Editing a nanobody against a bacterial monooxygenase

The target was an antibiotic biosynthesis monooxygenase from Flavobacteriales, possibly a single domain of it: MITMQYTFAVPEGQKDAFEESWARVTEIYLHYSNSGGSRLWFEKSTGLYVALALWPSREAYDSREEHIPADNPELEKWGKAMTDTGYTLVEKRELIDRINLWK

The starting binder was a nanobody of 120 residues: QVQLQESGGGLVQPGGSLRLSCAASGSISSLEAMGWYRQAPGKQREQVATIVSNGYILYADSVKGRFTISRDNAKNTVYLQMNSLKPEDTAVYYCNARRSIGVYKRVHSWGQGTQVTVSS

Predicted complex (target, then binder):
């Protein structure tokens, strides 16, 4: 299993819009791809958001975009909404799961 | 903006071959994927073949083993080699390029289409 970690900086005043747009975009990916799920955290010490996205295999991750219809109006809408928050990607990491004790 | 120039369509007999080309120009630095879609009369446009910059290739089930997508990175051009053509492959073939804005926003660009007709 592969875990993709994303760290986002979000401008002050845009946090609610970021959280909503992130959730809606993520739901579209969950619907069309073979994702293992996603979660978003806020890290108080840095003021940054951290997302973890779970993928059961390299193929599932590499193909994550390919089954989404090219003319998906919901993805266009919410992708634009997310971009309009002015977020920046601070960090992207690929993690290989070793031990999973989450319930 | 990305511009796409298609070529290589035409009329061919069943069992024949064609090779489509699509060159991308303009704002190409963020291209993530290129490929081909097709639309037959009265049908929805469907994905045919896609080549992704990460190396992943996707074919529609109906064309697997007959069509081969390839990419020339130096020319930003993709090719679709279509072998063993059947009447049901008759359609307008559209080149498609996908680029990303940020992490989750995707933008598709489309060519004008090239007609492929497979008929006796």

Residues are numbered sequentially along each chain, not by an antibody scheme. All structures and changes in binding described here were predicted, and none was measured.

The site on the target included an acidic helical stretch bearing Glu59, Asp62, Glu65 and Glu66, with Arg64 among them. A loop with Ala70 and Asp71 led to a helix running past Glu76, Gly79, Lys80 and Thr83. The target's Tyr6, Phe8, Val25, Tyr29, Met82, Tyr87 and Leu89 supplied a largely hydrophobic surface. The binder's CDR2 loop faced the acidic stretch, its framework touched the loop, and its CDR3 reached across all these regions. Each trial edited the baseline, meaning the best design so far, and was compared with it.

Trial 1 combined T50R and Y56F in CDR2 with K105F and R106F in CDR3, which probably left the binder holding the target far less tightly. The binder's Arg106 had formed a salt bridge with the target's Glu65, which phenylalanine cannot do, and its Tyr56 had rested on the acidic stretch. The variant could not be placed reliably, so the cause remained open.

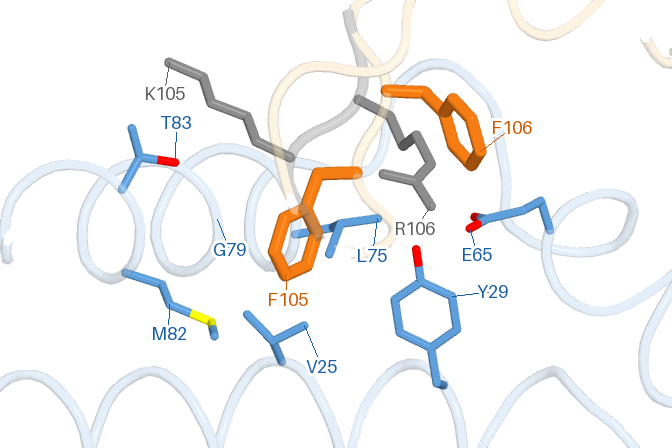
R106F and K105F, laid onto the baseline's pose near the target's Glu65 and Gly79, with old side chains gray, new ones orange and target residues blue. In every panel, a dashed line is a polar contact in that particular model; only those that persist from model to model count as bonds in the text.

Trial 2 made E32D in CDR1, V52I in CDR2, and S100Y and K105Y in CDR3. The predicted effect on binding was strongly negative. The binder's Ser100 had made no lasting contact, while its Lys105 had lain against the target's Gly79 and Lys80. The added aromatic bulk may have been hard to accommodate, but no dependable structure emerged to show it.

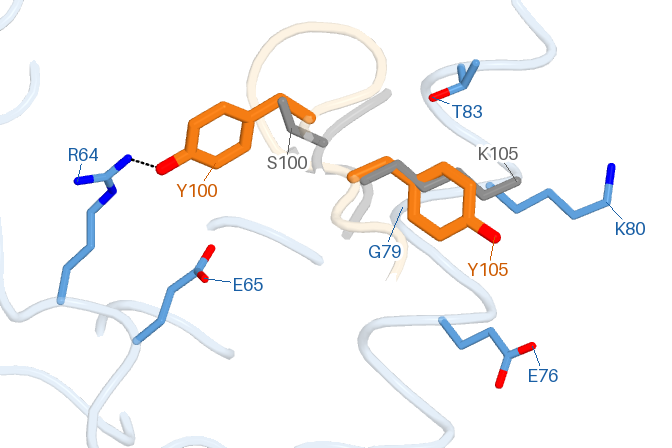
K105Y and S100Y, with the target's Arg64, Glu65, Gly79 and Lys80.

In trial 3, the lone CDR3 edit H108Y decreased the binder's predicted affinity. The histidine had sat against the target's Ala70. A larger ring may fit that loop less well, although the variant's position was too uncertain to tell.

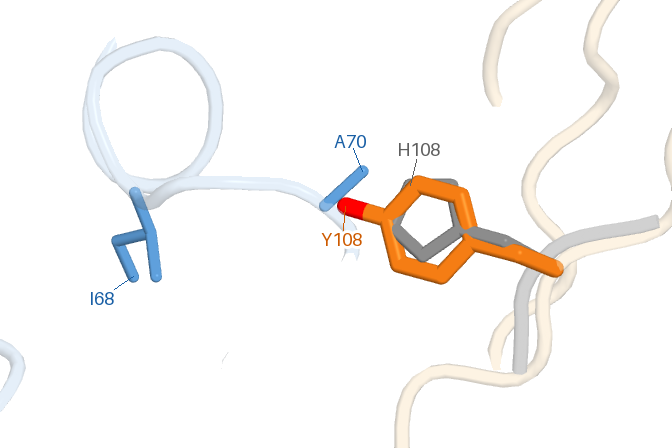
H108Y, with the target's Ile68 and Ala70.

In trial 4, with V52L, Y104F, K105G and H108Y, the binder's modelled hold was weaker. Its Phe104 kept the target's Val25 and Met82 as neighbours and reached Tyr6 and Phe8, and its Tyr108 still met the target's Ala70. However, the binder's Leu52 only grazed the target's Glu66, Gly105 gave up most of the lysine's contact, and Asn54 lost its hydrogen bond to the target's Asp62 backbone. These losses may have outweighed the new hydrophobic contacts.

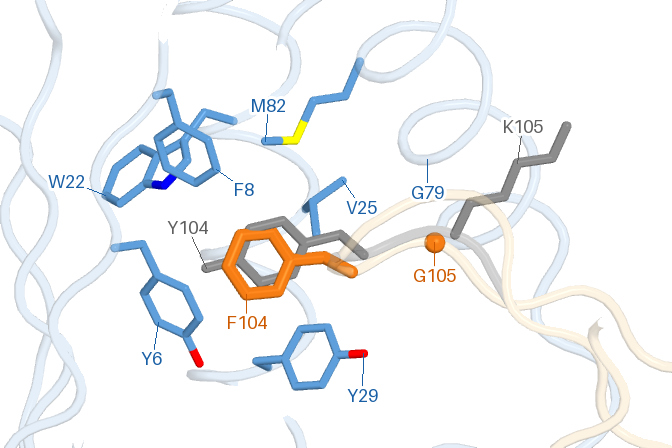
Y104F and K105G, with the target's Tyr6, Phe8, Val25, Gly79 and Met82.

Trial 5 brought N54H, L58R, K105D and H108I, and the binder probably bound much less tightly. All the replaced residues had touched the target, including Leu58 of CDR2 at the target's Glu66 and His67. With no trustworthy model of the complex, the loss could not be traced to any one edit.

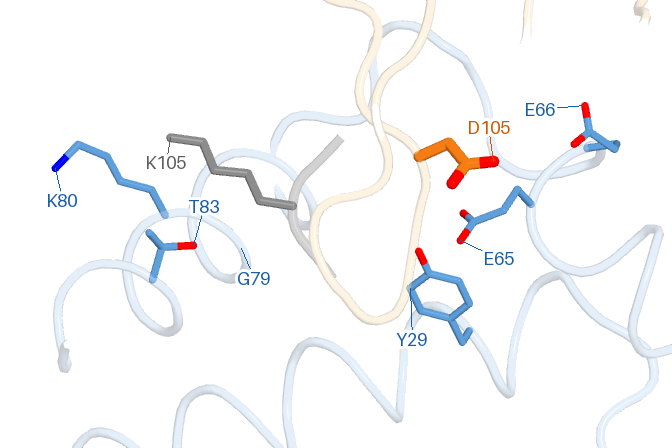
K105D, laid onto the baseline's pose, with the target's Gly79, Lys80 and Thr83.

Trial 6 joined M34V in CDR1 to R98K, I101L and K105Y in CDR3, with a strongly negative computed effect. The binder's Met34 and Ile101 had had little or no target contact, whereas its Arg98 had formed a salt bridge with the target's Glu66. Lysine keeps the charge but offers less reach and fewer hydrogen bonds. That may have mattered, though the new arrangement was unresolved.

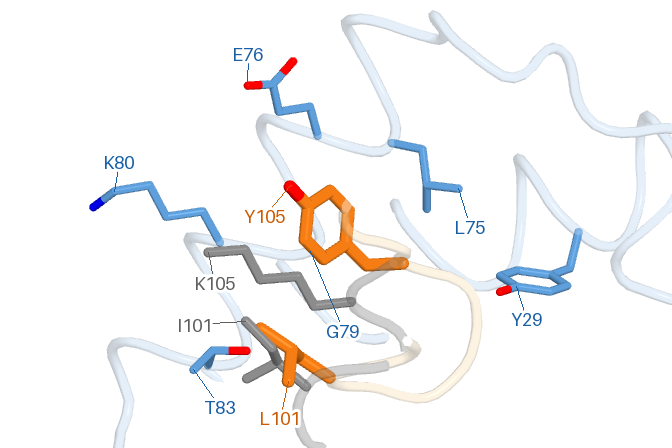
K105Y and I101L, laid onto the baseline's pose, with the target's Gly79, Lys80 and Thr83.

In trial 7, K105Y alone increased the predicted affinity and became part of the baseline. The tyrosine kept the lysine's contacts with the target's Gly79 and Lys80, extended them to Glu76 and Thr83, and hydrogen bonded to Glu76. Glycine leaves a helix surface open, which plausibly suited a flat ring. The binder's Trp110 also gained a hydrogen bond to the target's Asp71. The losses in trials 2 and 6 therefore seemed to depend on the accompanying edits.

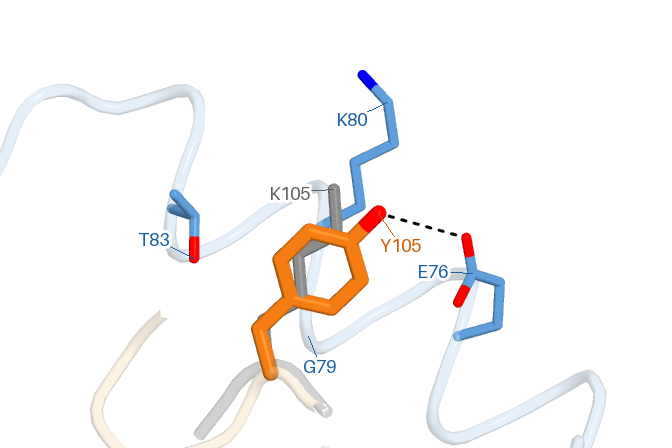
K105Y, with the target's Glu76, Gly79, Lys80 and Thr83.

In trial 8, the Y56S and Y105F variant had a far weaker predicted hold. Serine removed a ring that had covered the target's Glu59, Asp62, Ser63 and Glu66, and phenylalanine removed the hydroxyl available to the target's Glu76. Either could have hurt, and no reliable complex was obtained.

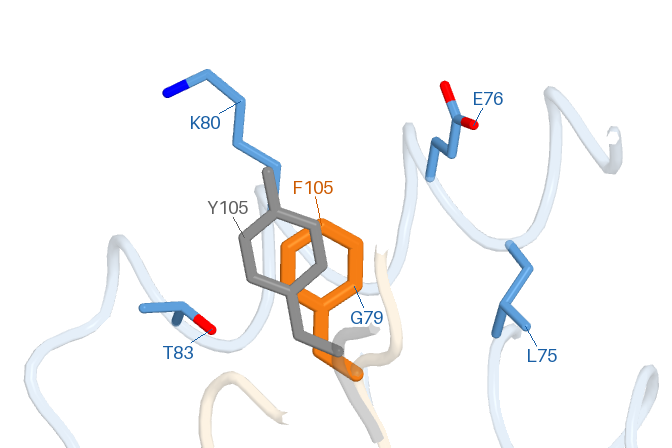
Y105F, with the target's Glu76, Gly79, Lys80 and Thr83.

Trial 9 made M34V, V52I, S100R and R106L, which probably tightened binding, and all were carried forward. The binder's Arg106 had paired with the target's Glu65 but also lay near its like-charged Arg64. Leu106 kept a nonpolar contact with that glutamate, while the binder's new Arg100 took over the salt bridge, along with the proximity to Arg64. The binder's Ile52 met the target's Glu66 as valine had, and Val34 stayed out of contact. Relocating the charge may have helped, but no edit was isolated.

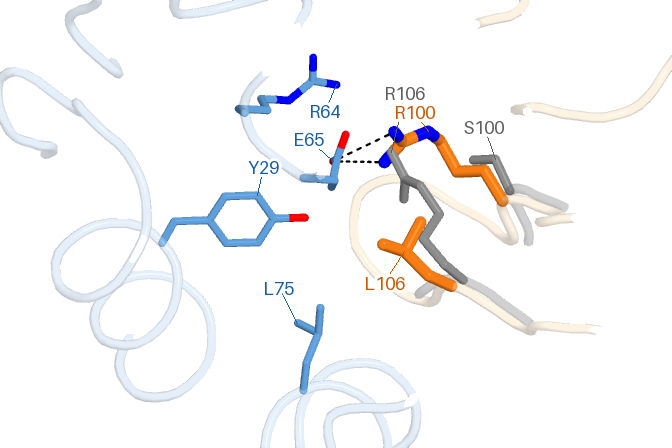
R106L and S100R, with the target's Tyr29, Arg64, Glu65 and Leu75.

Trial 10 paired E32D with L58V. The modelled effect was positive, and both edits entered the baseline. The binder's Glu32 had sat near the target's Glu65, and the shorter aspartate no longer did, perhaps easing repulsion. Its Val58 preserved the leucine's contact with the target's Glu66.

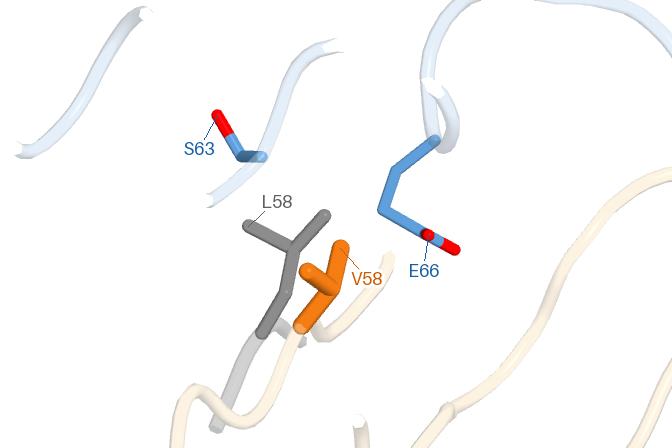
L58V, with the target's Ser63 and Glu66.

In trial 11, N54S left the predicted affinity about the same and was not kept. The asparagine had hydrogen bonded to the backbone of the target's Asp62, which serine scarcely reached. That bond apparently contributed little in this baseline.

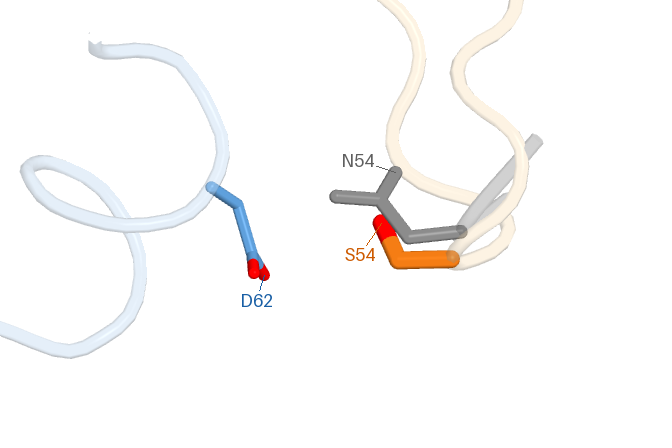
N54S, with the target's Asp62.

In trial 12, with R100N and L106F, the computed hold was much weaker. The binder's Asn100 made no stable contact, so the salt bridge to the target's Glu65 disappeared. Its Phe106 still touched that glutamate and also reached the target's Leu75. The lost charge pair was a plausible cause, although the larger ring could also have contributed.

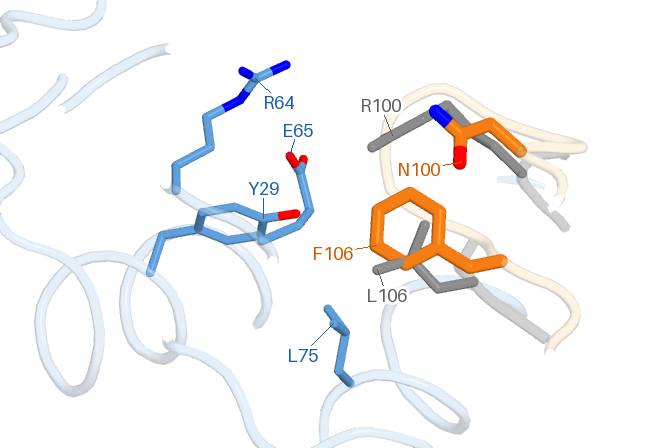
L106F and R100N, with the target's Arg64, Glu65 and Leu75.

Trial 13, T50R with Y105Q, probably loosened binding. The binder's Thr50 had only brushed the target's Glu66, and arginine formed a salt bridge with it. The binder's Gln105 stayed against the target's Gly79 and Lys80 and hydrogen bonded to Thr83. These polar gains may not have repaid the loss of the ring, and the binder's Asp32 also moved near the target's Glu65.

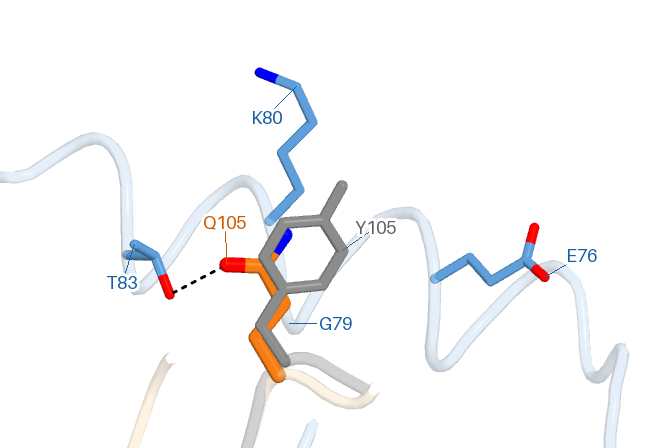
Y105Q, with the target's Glu76, Gly79, Lys80 and Thr83.

Trial 14 combined V58I, R98K, R100S and G102S, and the predicted effect was sharply negative. It replaced both binder arginines that had paired with the target's Glu65 and Glu66, and added a side chain where the binder's Gly102 had skimmed the target's Tyr87. Weaker charge pairing was a reasonable suspect, but the binding geometry could not be established.

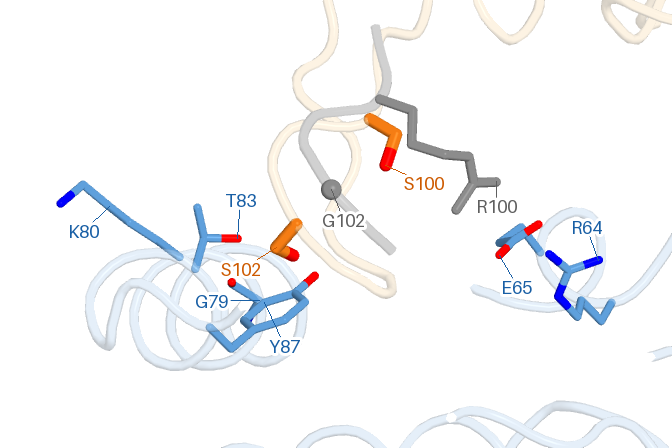
R100S and G102S, laid onto the baseline's pose, with the target's Arg64, Glu65 and Tyr87.

In trial 15, V58G and L106P greatly decreased the modelled affinity. The binder's Gly58 hardly reached the target's Glu66, and Pro106 touched the target's Leu75 instead of Glu65. The binder's Ile52 and Arg98 also left the target's Glu66, with the arginine switching to Glu65. Removing a side chain and constraining the CDR3 backbone seemed to have unsettled the contacts around Glu66.

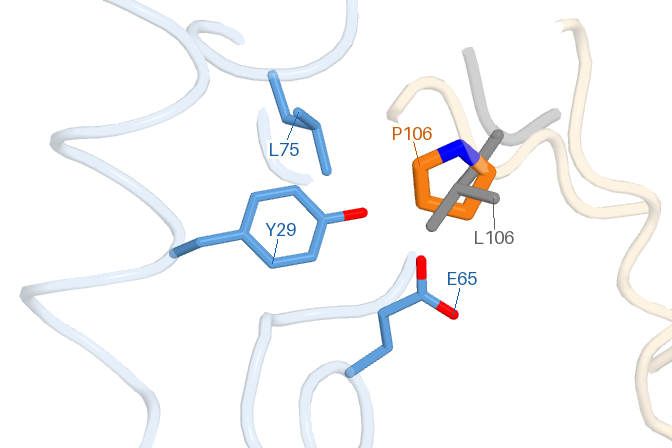
L106P, with the target's Tyr29, Glu65 and Leu75.

In trial 16, the V103K and H108Y variant had a far weaker expected hold. The binder's Val103 had nestled among the target's Tyr6, Tyr87 and Leu89, with a backbone hydrogen bond to Tyr87. A charge would probably be costly there, but no credible placement was found, and H108Y had already been unfavorable alone.

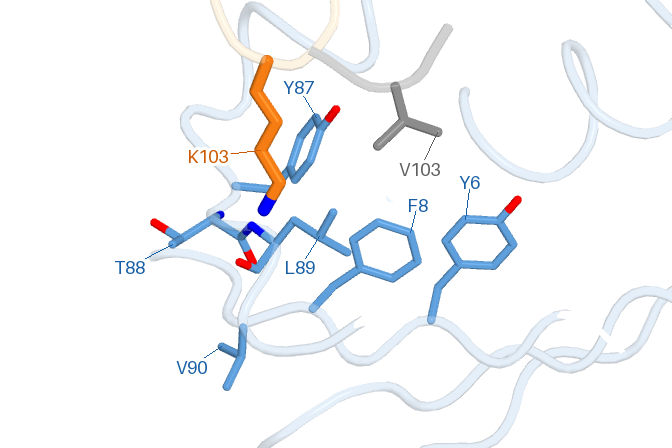
V103K, laid onto the baseline's pose, with the target's Tyr6, Phe8, Tyr87 and Leu89.

Trial 17 made T50I, Y56F, R100P and L106I, which probably left binding much looser. Proline removed the binder's Arg100 salt bridge to the target's Glu65, and phenylalanine removed a hydroxyl from the ring beside the target's Glu59 and Asp62. The model was too uncertain to separate these possibilities.

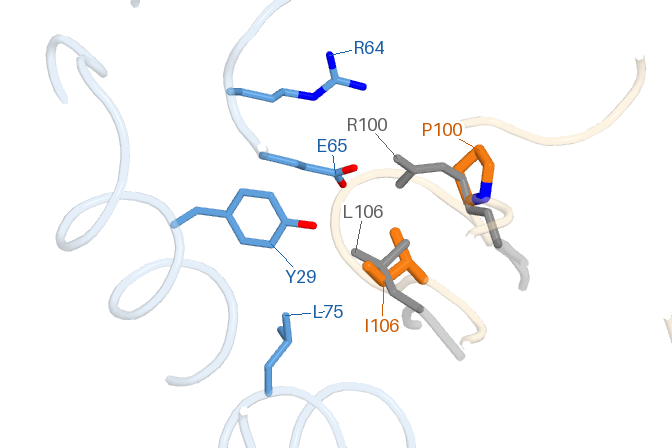
L106I and R100P, with the target's Tyr29, Arg64, Glu65 and Leu75.

Trial 18 paired R98M with Y105R, with a strongly negative predicted effect. Methionine could not keep the salt bridge to the target's Glu66, and arginine replaced a ring with a positive charge near the target's Lys80. Both were plausible costs, though the variant lacked a dependable structure.

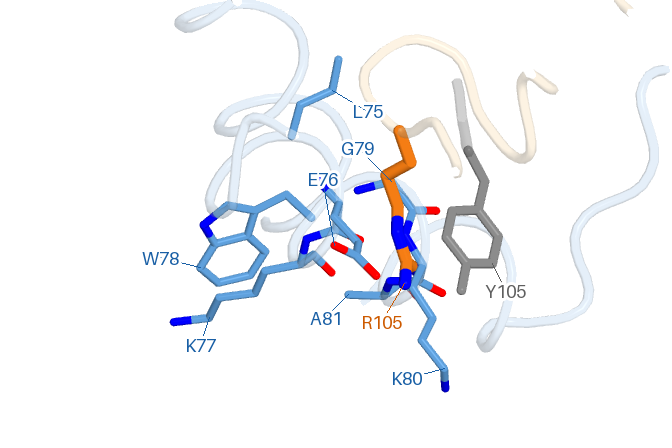
Y105R, laid onto the baseline's pose, with the target's Glu76, Gly79 and Lys80.

The best design overall came from trial 10 and carried E32D, M34V, V52I, L58V, S100R, K105Y and R106L. It was predicted to bind far better than the starting nanobody, with a confidently modelled interface.

Its sequence was: QVQLQESGGGLVQPGGSLRLSCAASGSISSLDAVGWYRQAPGKQREQVATIISNGYIVYADSVKGRFTISRDNAKNTVYLQMNSLKPEDTAVYYCNARRRIGVYYLVHSWGQGTQVTVSS

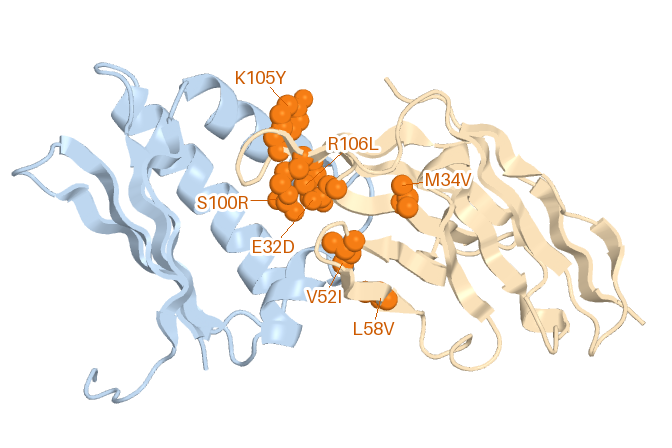
The final complex, with the target pale blue, the binder pale orange and side chains that differ from the start as orange spheres.

For this target, the predictions favored arginines at binder positions 98 and 100, paired with the target's Glu66 and Glu65, and aliphatic side chains at 52, 58 and 106 against those same glutamates. They favored tyrosine at binder position 105, lying over the target's Gly79, Lys80 and Thr83. This was the only gain traced to a single edit, and its hydrogen bond to the target's Glu76 did not persist in the final model.

The favored design also kept the binder's Val103 and Tyr104 on the hydrophobic surface, Tyr56 beside the target's Glu59 and Asp62, and Tyr37, His108 and Trp110 at the target's Ala70 loop. Binder position 54 tolerated serine. The predictions argued most directly against tyrosine at 108. From combined edits only, they also discouraged giving up either arginine, putting a charge at 103 or 105, placing glycine at 58 or proline at 106, and bringing an acidic side chain close to the target's Glu65.